# Minibinder variants against asparaginyl-tRNA synthetase

The target is asparaginyl-tRNA synthetase from Bacilli.

Target sequence: METIRIIDSPKHVNEIVKIGVWVTNKRSSGKIAFLQLRDGSGFFQGVVLKNNISEEKFTQAKELRQETSLYVTGEIHEDKRSHFGYEIQINDFEIVGESEDYPITPKEHGIDFY

Starting binder sequence: HHHRHYSRREQLAVIRIGIPILRILLRLVKRAAPDDPLIDLVLIFIDEVAEIMGQNFDFGDPGFTVSHRGLIEVIKDRIEILQNRRRELRRQ

This is the structural model for those sequences.
């Protein structure tokens, strides 16, 4: 599994990748959460489906705040409705530097932490 | 914020028709091209039904584009939400 930047997505269609990002916006409804994700190379949308992730992680996804830093793991898909043409279907994530019992949280440079 | 006041009977009537329509729309969306006008109509329909139910639905408004794959999951989720709402209303 390769760690990539958002701008590299066209090279990894239908592949499971890992991306260091932060959440700039979130919407959720029932069993779905949509995340707007950014890194230094661009932005696109991540989709979290309740059935494709652990129940614990889905609950966390619905509660993500703006500016939360994450590593997201998921499959890159082409999607012509997306402004960039690609999205990631997220099957796992790890909150970086949040107060989930971590001793120290890196500031806005959370994605650089990795 | 205000929602329109629709009676229990009116909401149940909308759900009775809305669930089969959403199932048909789900099949059509799975086969539609990503730029098909059907997709925009589906989002409008879901938003109208949600408003009648007094529910919040943010995905039909400008500024938050729902992917084609995501729309399929939204429709599935909206069907389940209506089924649960119907159950709740019948208990009243």

All structures and outcomes here are computed from models of the interface, not measured.

Step 1. D40E with V74R: the predicted effect on binding is highly unfavorable. In the starting binder, Asp40 in helix 2 forms a salt bridge with target Arg81, and Val74 in helix 3 rests against target Ile32 and Phe34. The variant has no reliable pose. A long, charged arginine plausibly suits that hydrophobic patch poorly, though neither substitution is tested alone.

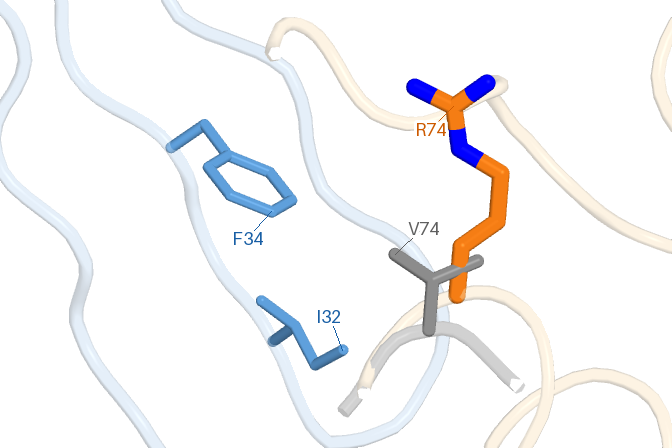
V74R laid onto the earlier pose, with the old side chain gray, the new one orange, and target Ile32 and Phe34 blue. Each close-up shows one of several predicted models, with close polar atoms joined by dashes; a bond that most other predictions lack is treated as absent in the text.

Step 2. The F64E/E73Y variant's affinity is estimated to be lower than that of the incumbent, still the starting design. Binder loop residue Phe64 lies against target Asn25, Arg27 and Phe34, while Glu73 in helix 3 meets target Ile32 and Leu49. The variant cannot be placed with confidence. Trading an aromatic ring for a carboxylate may remove useful nonpolar packing.

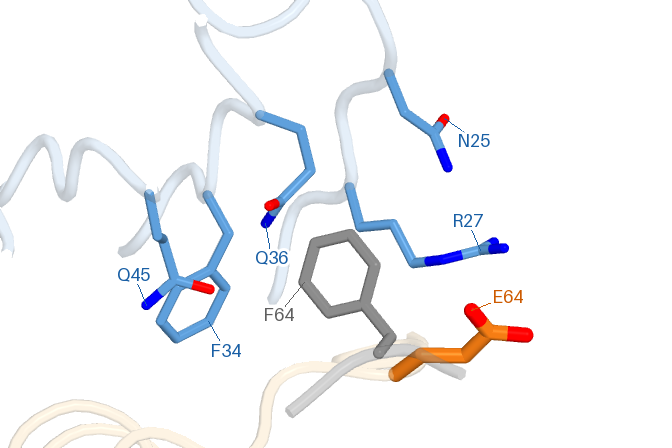
F64E with target Asn25, Arg27 and Phe34.

Step 3. Together, F64L and G70R are predicted to strongly disfavor binding. Leucine keeps binder position 64 hydrophobic but lacks the flat ring. Gly70 in helix 3 only grazes target Phe34, and arginine adds both bulk and positive charge there. No dependable pose emerges, so either substitution could be responsible.

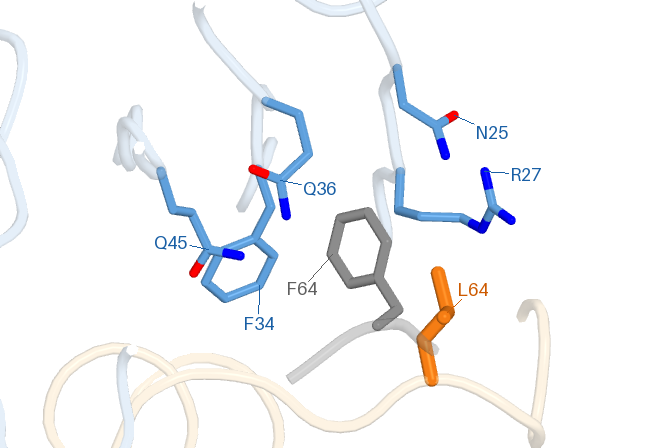
F64L laid onto the earlier pose, with target Asn25, Arg27 and Phe34.

Step 4. Next to the incumbent, the I39R/E73M variant is predicted to bind worse. Binder Ile39 in helix 2 leans on target Arg81, so an arginine here could bring like charges together. Methionine removes the charge of binder Glu73, beside target Ile32 and Leu49. The variant's placement is too uncertain to confirm either as the cause.

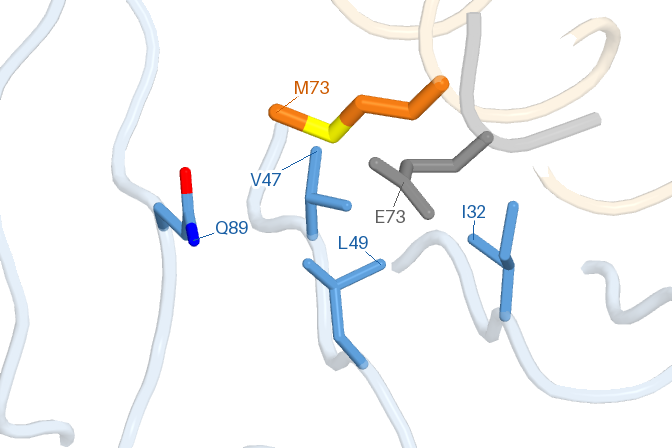
E73M with target Ile32, Val47 and Leu49.

Step 5. Flag on D58G with F59Y: predicted affinity gain. In the binder loop, Asp58 rests against target Arg27, whereas Gly58 hydrogen-bonds to it through the backbone. Tyr59 keeps the ring's contacts with target Arg27, Ser29 and Phe34, drops Ser28, and adds hydrogen bonding to Ser29, including its backbone. Binder Arg78 loses its own bond to that serine. Added polar bonding around a retained ring may explain the gain, and this variant becomes the incumbent.

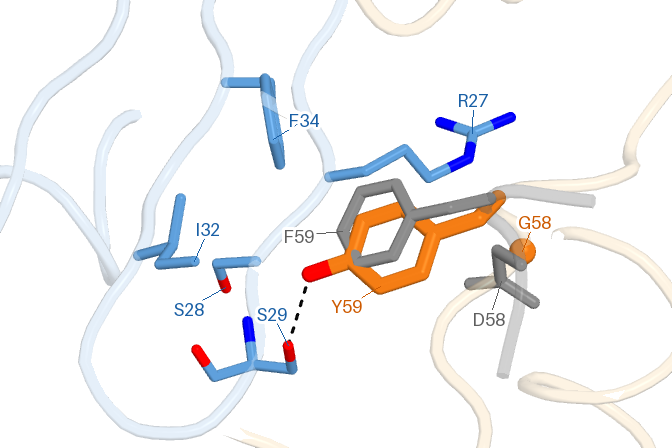
F59Y and D58G with target Arg27, Ser29 and Phe34.

Step 6. D36S with F57P: the computed effect on binding is highly favorable. Binder loop position 36 makes no lasting target contact in either form. Phe57 lies against target Ser29, while Pro57 only brushes target Arg27, Ser28 and Ser29. Binder Arg78 regains its hydrogen bond to Ser29, and Tyr59 loses its bond to that side chain. Direct contacts explain little here, although proline may stiffen the loop in a useful shape. Both substitutions carry forward.

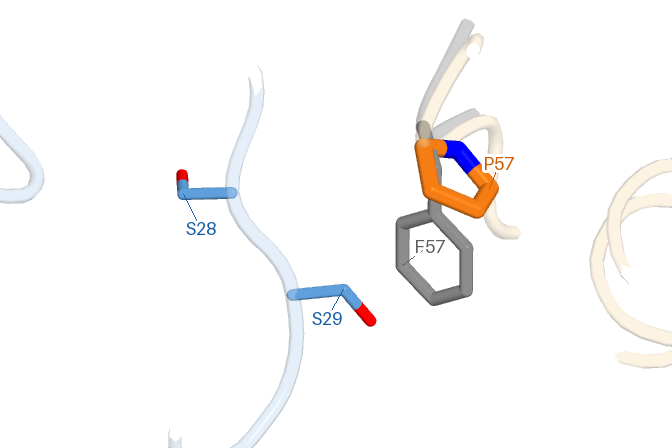
F57P with target Ser28 and Ser29.

Step 7. The K30E/G70N variant's affinity is estimated to be close to the incumbent's. Binder position 30, in helix 1, has no steady target contact. Asn70 reaches target Val47 and hydrogen-bonds to target Glu87, but binder Tyr59 slips off target Arg27 and Ser29, and binder Pro34 leaves target Lys80. Gains and losses may cancel, and the incumbent stays.

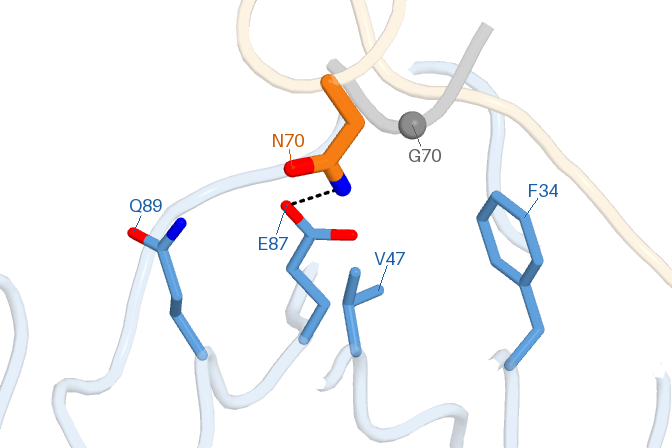
G70N with target Phe34, Val47 and Glu87.

Step 8. Y59I and S67H, within the binder's contact loop, are predicted to strongly disfavor binding. In the incumbent, Tyr59 covers target Arg27, Ser29 and Phe34, and Ser67 hydrogen-bonds to target Gln45 and Glu87 beside Asp79. The variant yields no trustworthy pose. Isoleucine lacks both ring and hydroxyl, and histidine may be too large for the serine's polar niche.

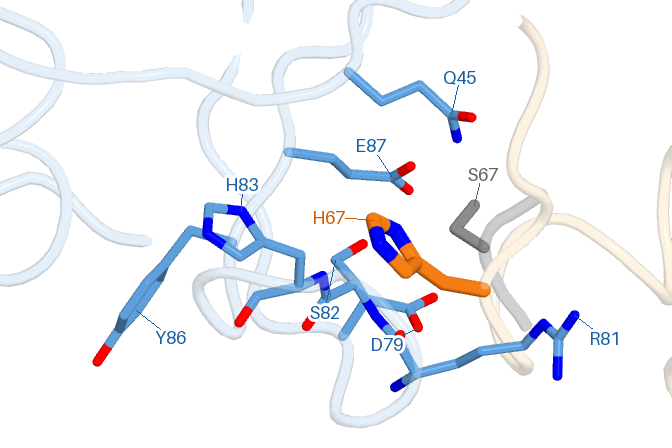
S67H laid onto the earlier pose, with target Gln45, Asp79 and Glu87.

Step 9. Next to the incumbent, the Q55S/S67N variant is expected to bind far worse. Binder loop position 55 gives up a glancing contact with target Ser29. Asn67 still meets target Asp79 and Glu87 but lacks serine's hydrogen bond to target Gln45. Nearby loop residues gain contacts while binder Tyr59 loses target Arg27 and Ser29, which suggests that the loop settles less favorably.

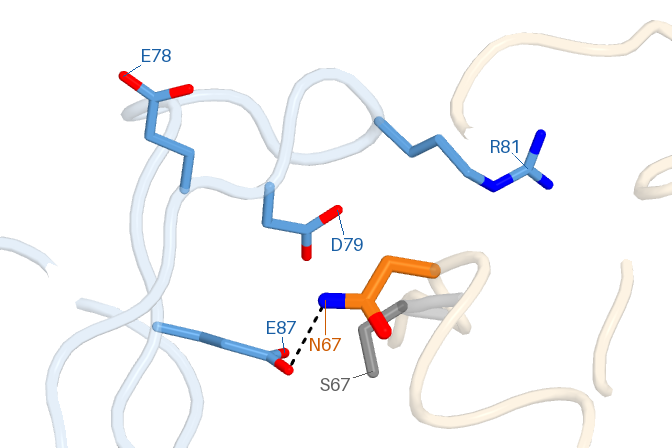
S67N, with the old binder laid onto the new pose, beside target Asp79, Arg81 and Glu87.

Step 10. T65S with G70D: the predicted effect on binding is neutral. Binder loop residue Thr65 only skims target Gln45 and Arg81, whereas Ser65 hydrogen-bonds to target Asp79 and, through its backbone, to Gln45. Asp70 meets target Phe34 and Val47 but sits near the like charge of target Glu87. That repulsion and reduced packing by binder Tyr59 may offset the new bonds. Neither substitution is kept.

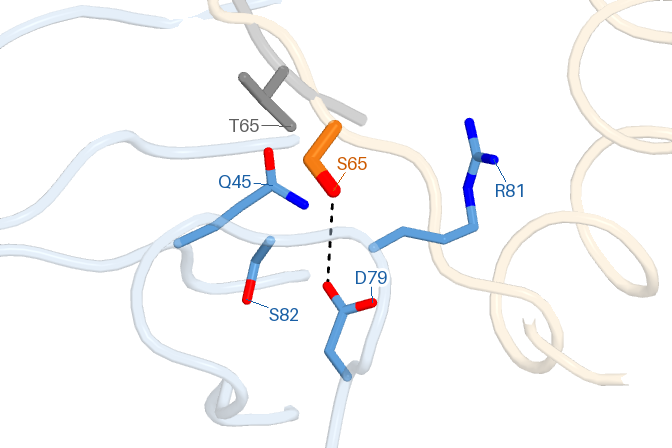
T65S with target Gln45, Asp79 and Arg81.

Step 11. The L43R/Q55E variant's affinity is estimated to be far below the incumbent's. Binder Leu43 in helix 2 lightly touches target Arg81, and Arg43 puts a positive charge close to it. Glu55 holds no steady contact. Binder His68 also loses its backbone hydrogen bond to target Asp79. Repulsion at Arg81 is a likely contributor, though position 55 may matter too.

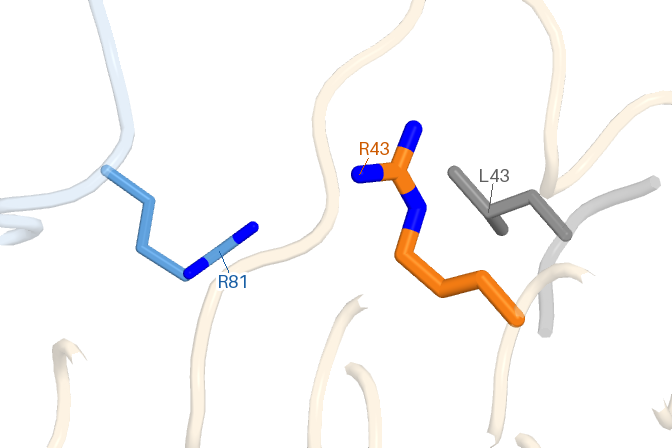
L43R with target Arg81.

Step 12. I39V and G63Q together have a neutral influence on modelled binding. The smaller Val39 still reaches target Arg81. Binder loop residue Gly63 has no stable contact, while Gln63 lies against target Asn25 and hydrogen-bonds to it. Losses elsewhere, including the bond from binder His68 to target Asp79, may balance this. The incumbent is unchanged.

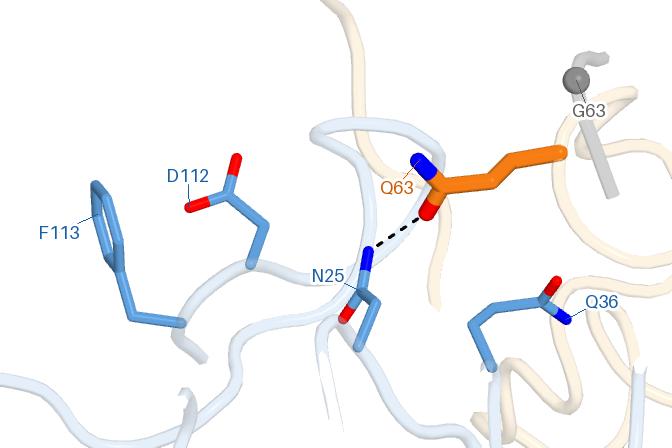
G63Q with target Asn25 and Gln36.

Step 13. Next to the incumbent, the G63E/T65S variant is predicted to bind about equally well. Binder Glu63 gains a hydrogen bond to target Asn25, and Ser65 again bonds to target Gln45 and Asp79. Meanwhile binder Pro34, Tyr59 and His68 lose interactions with target Lys80, Ser29 and Asp79, respectively. The contacts seem merely redistributed, and the pair is not retained.

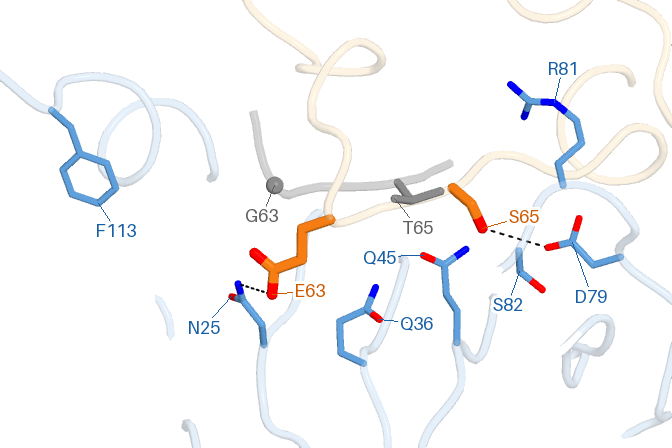
T65S and G63E with target Asn25, Gln45 and Asp79.

Step 14. Flag on G58E with T65Q: large predicted affinity loss. Binder Glu58 keeps the backbone hydrogen bond to target Arg27 and adds contact with target Ser28. Gln65 gains a backbone bond to target Gln45. These contacts do not explain the loss. One possibility is that the loop benefits from glycine's backbone freedom beside binder Pro57.

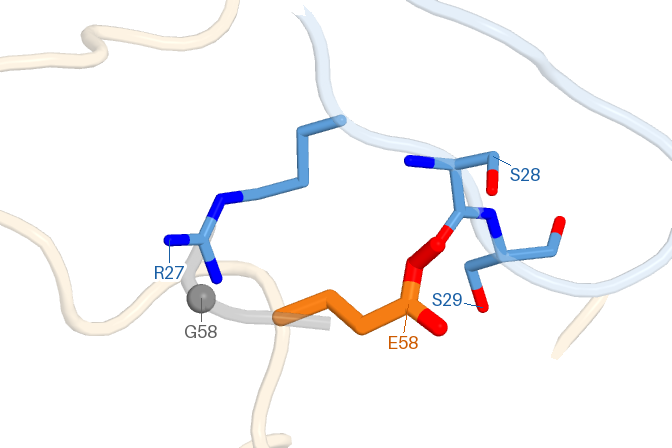
G58E with target Arg27, Ser28 and Ser29.

Step 15. D40Q with L71A: the predicted effect on binding is favorable. The salt bridge from binder Asp40 to target Arg81 gives way to a hydrogen bond from Gln40, and binder His68 now settles against the same arginine. Position 71 in helix 3 has no steady target contact before or after, so any effect of alanine is presumably indirect. Neither substitution can be credited alone, and both enter the incumbent.

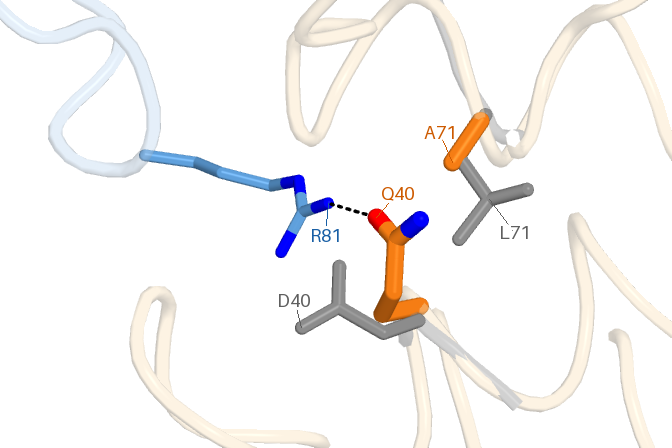
D40Q and L71A with target Arg81.

Step 16. The Y59F/G70K variant's affinity is estimated to be much lower than the new incumbent's. Without the hydroxyl, binder Phe59 has no hydrogen bond to the backbone of target Ser29, and it also leaves target Arg27. Lys70 gains a salt bridge with target Glu87 and hydrogen bonds to target His77 and Gln89. However, binder Ser67 and His68 lose their bonds to target Gln45 and Asp79, so fitting lysine in may disturb its neighbors.

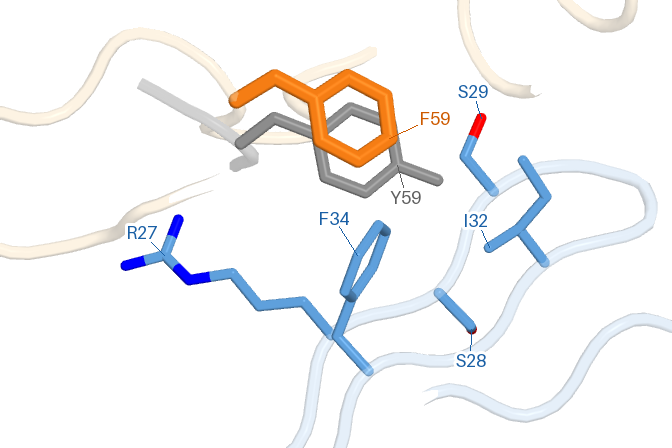
Y59F with target Arg27, Ser29 and Phe34.

Step 17. I39Q and T65Q, both at the interface, are predicted to disfavor binding. Binder Gln39 lies against target Arg81 as isoleucine does, while position 65 moves its contact from target Arg81 to Ser82. The contact changes are modest, but compact, branched side chains may cradle the arginine better than flexible glutamines.

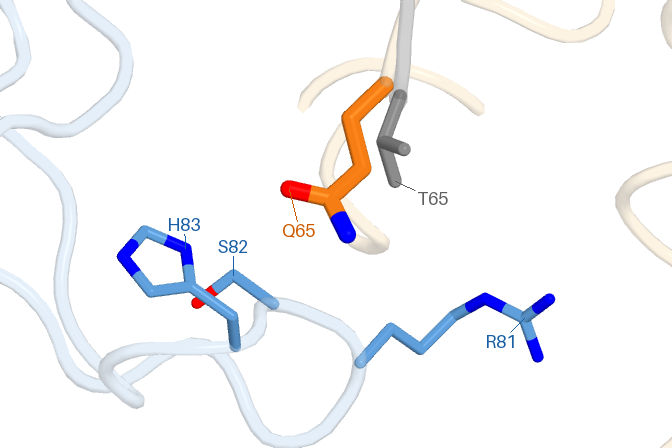
T65Q with target Arg81, Ser82 and His83.

Step 18. Next to the incumbent, the Y59D/D77Q variant is computed to bind far worse. Binder Asp59 exchanges tyrosine's broad packing for backbone bonding with target Ser28. Gln77 in helix 3 keeps aspartate's bond to the backbone of target Lys31 but loses target Gly30. The pose shifts, breaking the links from binder Gly58 and Asp61 to target Arg27 and from binder Gln40 to target Arg81. Losing the ring plausibly unseats the loop.

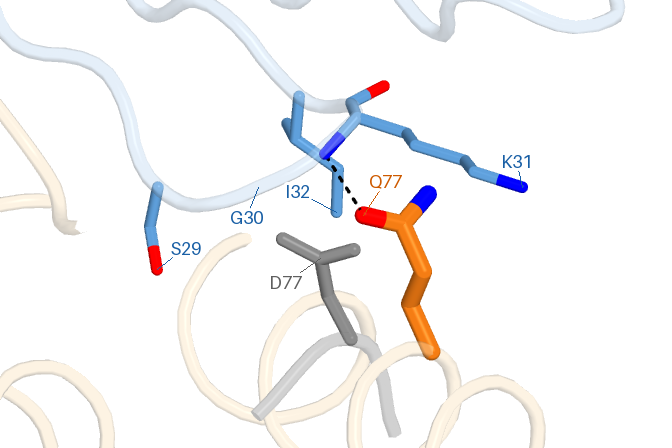
D77Q with target Gly30, Lys31 and Ile32.

Step 19. Flag on P57Q with D77M: large predicted affinity loss. Binder Gln57 grazes the same target residues as proline but lacks its backbone constraint. Met77 still meets target Lys31 and Ile32, yet loses Gly30 and the hydrogen bond to the Lys31 backbone. Binder Arg78 also lets go of target Ser29. A looser loop, the missing polar bonds or both could account for the result.

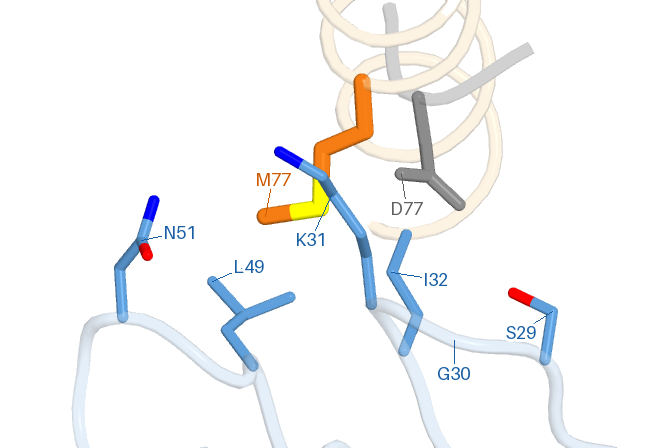
D77M with target Gly30, Lys31 and Ile32.

The best design overall is the step 15 variant, which carries D36S, D40Q, F57P, D58G, F59Y and L71A. It is predicted to bind far better than the start, with a confidently modelled interface.

Final binder sequence: HHHRHYSRREQLAVIRIGIPILRILLRLVKRAAPDSPLIQLVLIFIDEVAEIMGQNPGYGDPGFTVSHRGAIEVIKDRIEILQNRRRELRRQ

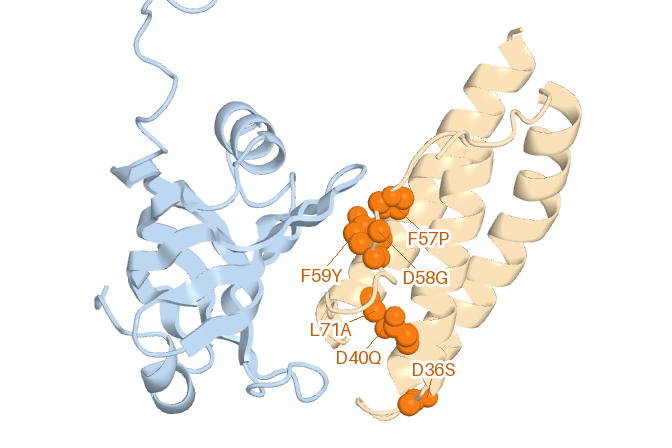
The final complex, with the target pale blue, the binder pale orange, and side chains that differ from the start as orange spheres.

The predictions favor a binder that covers target Phe34 and its neighbors with aromatic Tyr59 and Phe64 and small, hydrophobic Val66 and Val74. Tyrosine also bonds to the backbone of target Ser29, and binder Pro57 and Gly58 may shape the loop that presents it. Short polar side chains are preferred at binder Ser67, facing target Gln45 and Glu87, and at binder Asp77, facing the backbone of target Lys31. Around target Arg81, the models favor isoleucine or valine at binder position 39 and a hydrogen-bonding partner such as glutamine at 40.

Because every substitution comes paired, individual preferences remain inferences. On that basis, the predictions disfavor losing the rings at binder positions 59 and 64, enlarging 58, 67 or 77, and placing glutamine at 65. They also disfavor positive charge at 39, 43, 70 or 74. Extra hydrogen bonds from positions 63, 65 and 70 bring no predicted gain in these variants, where they usually come with the loss of existing contacts.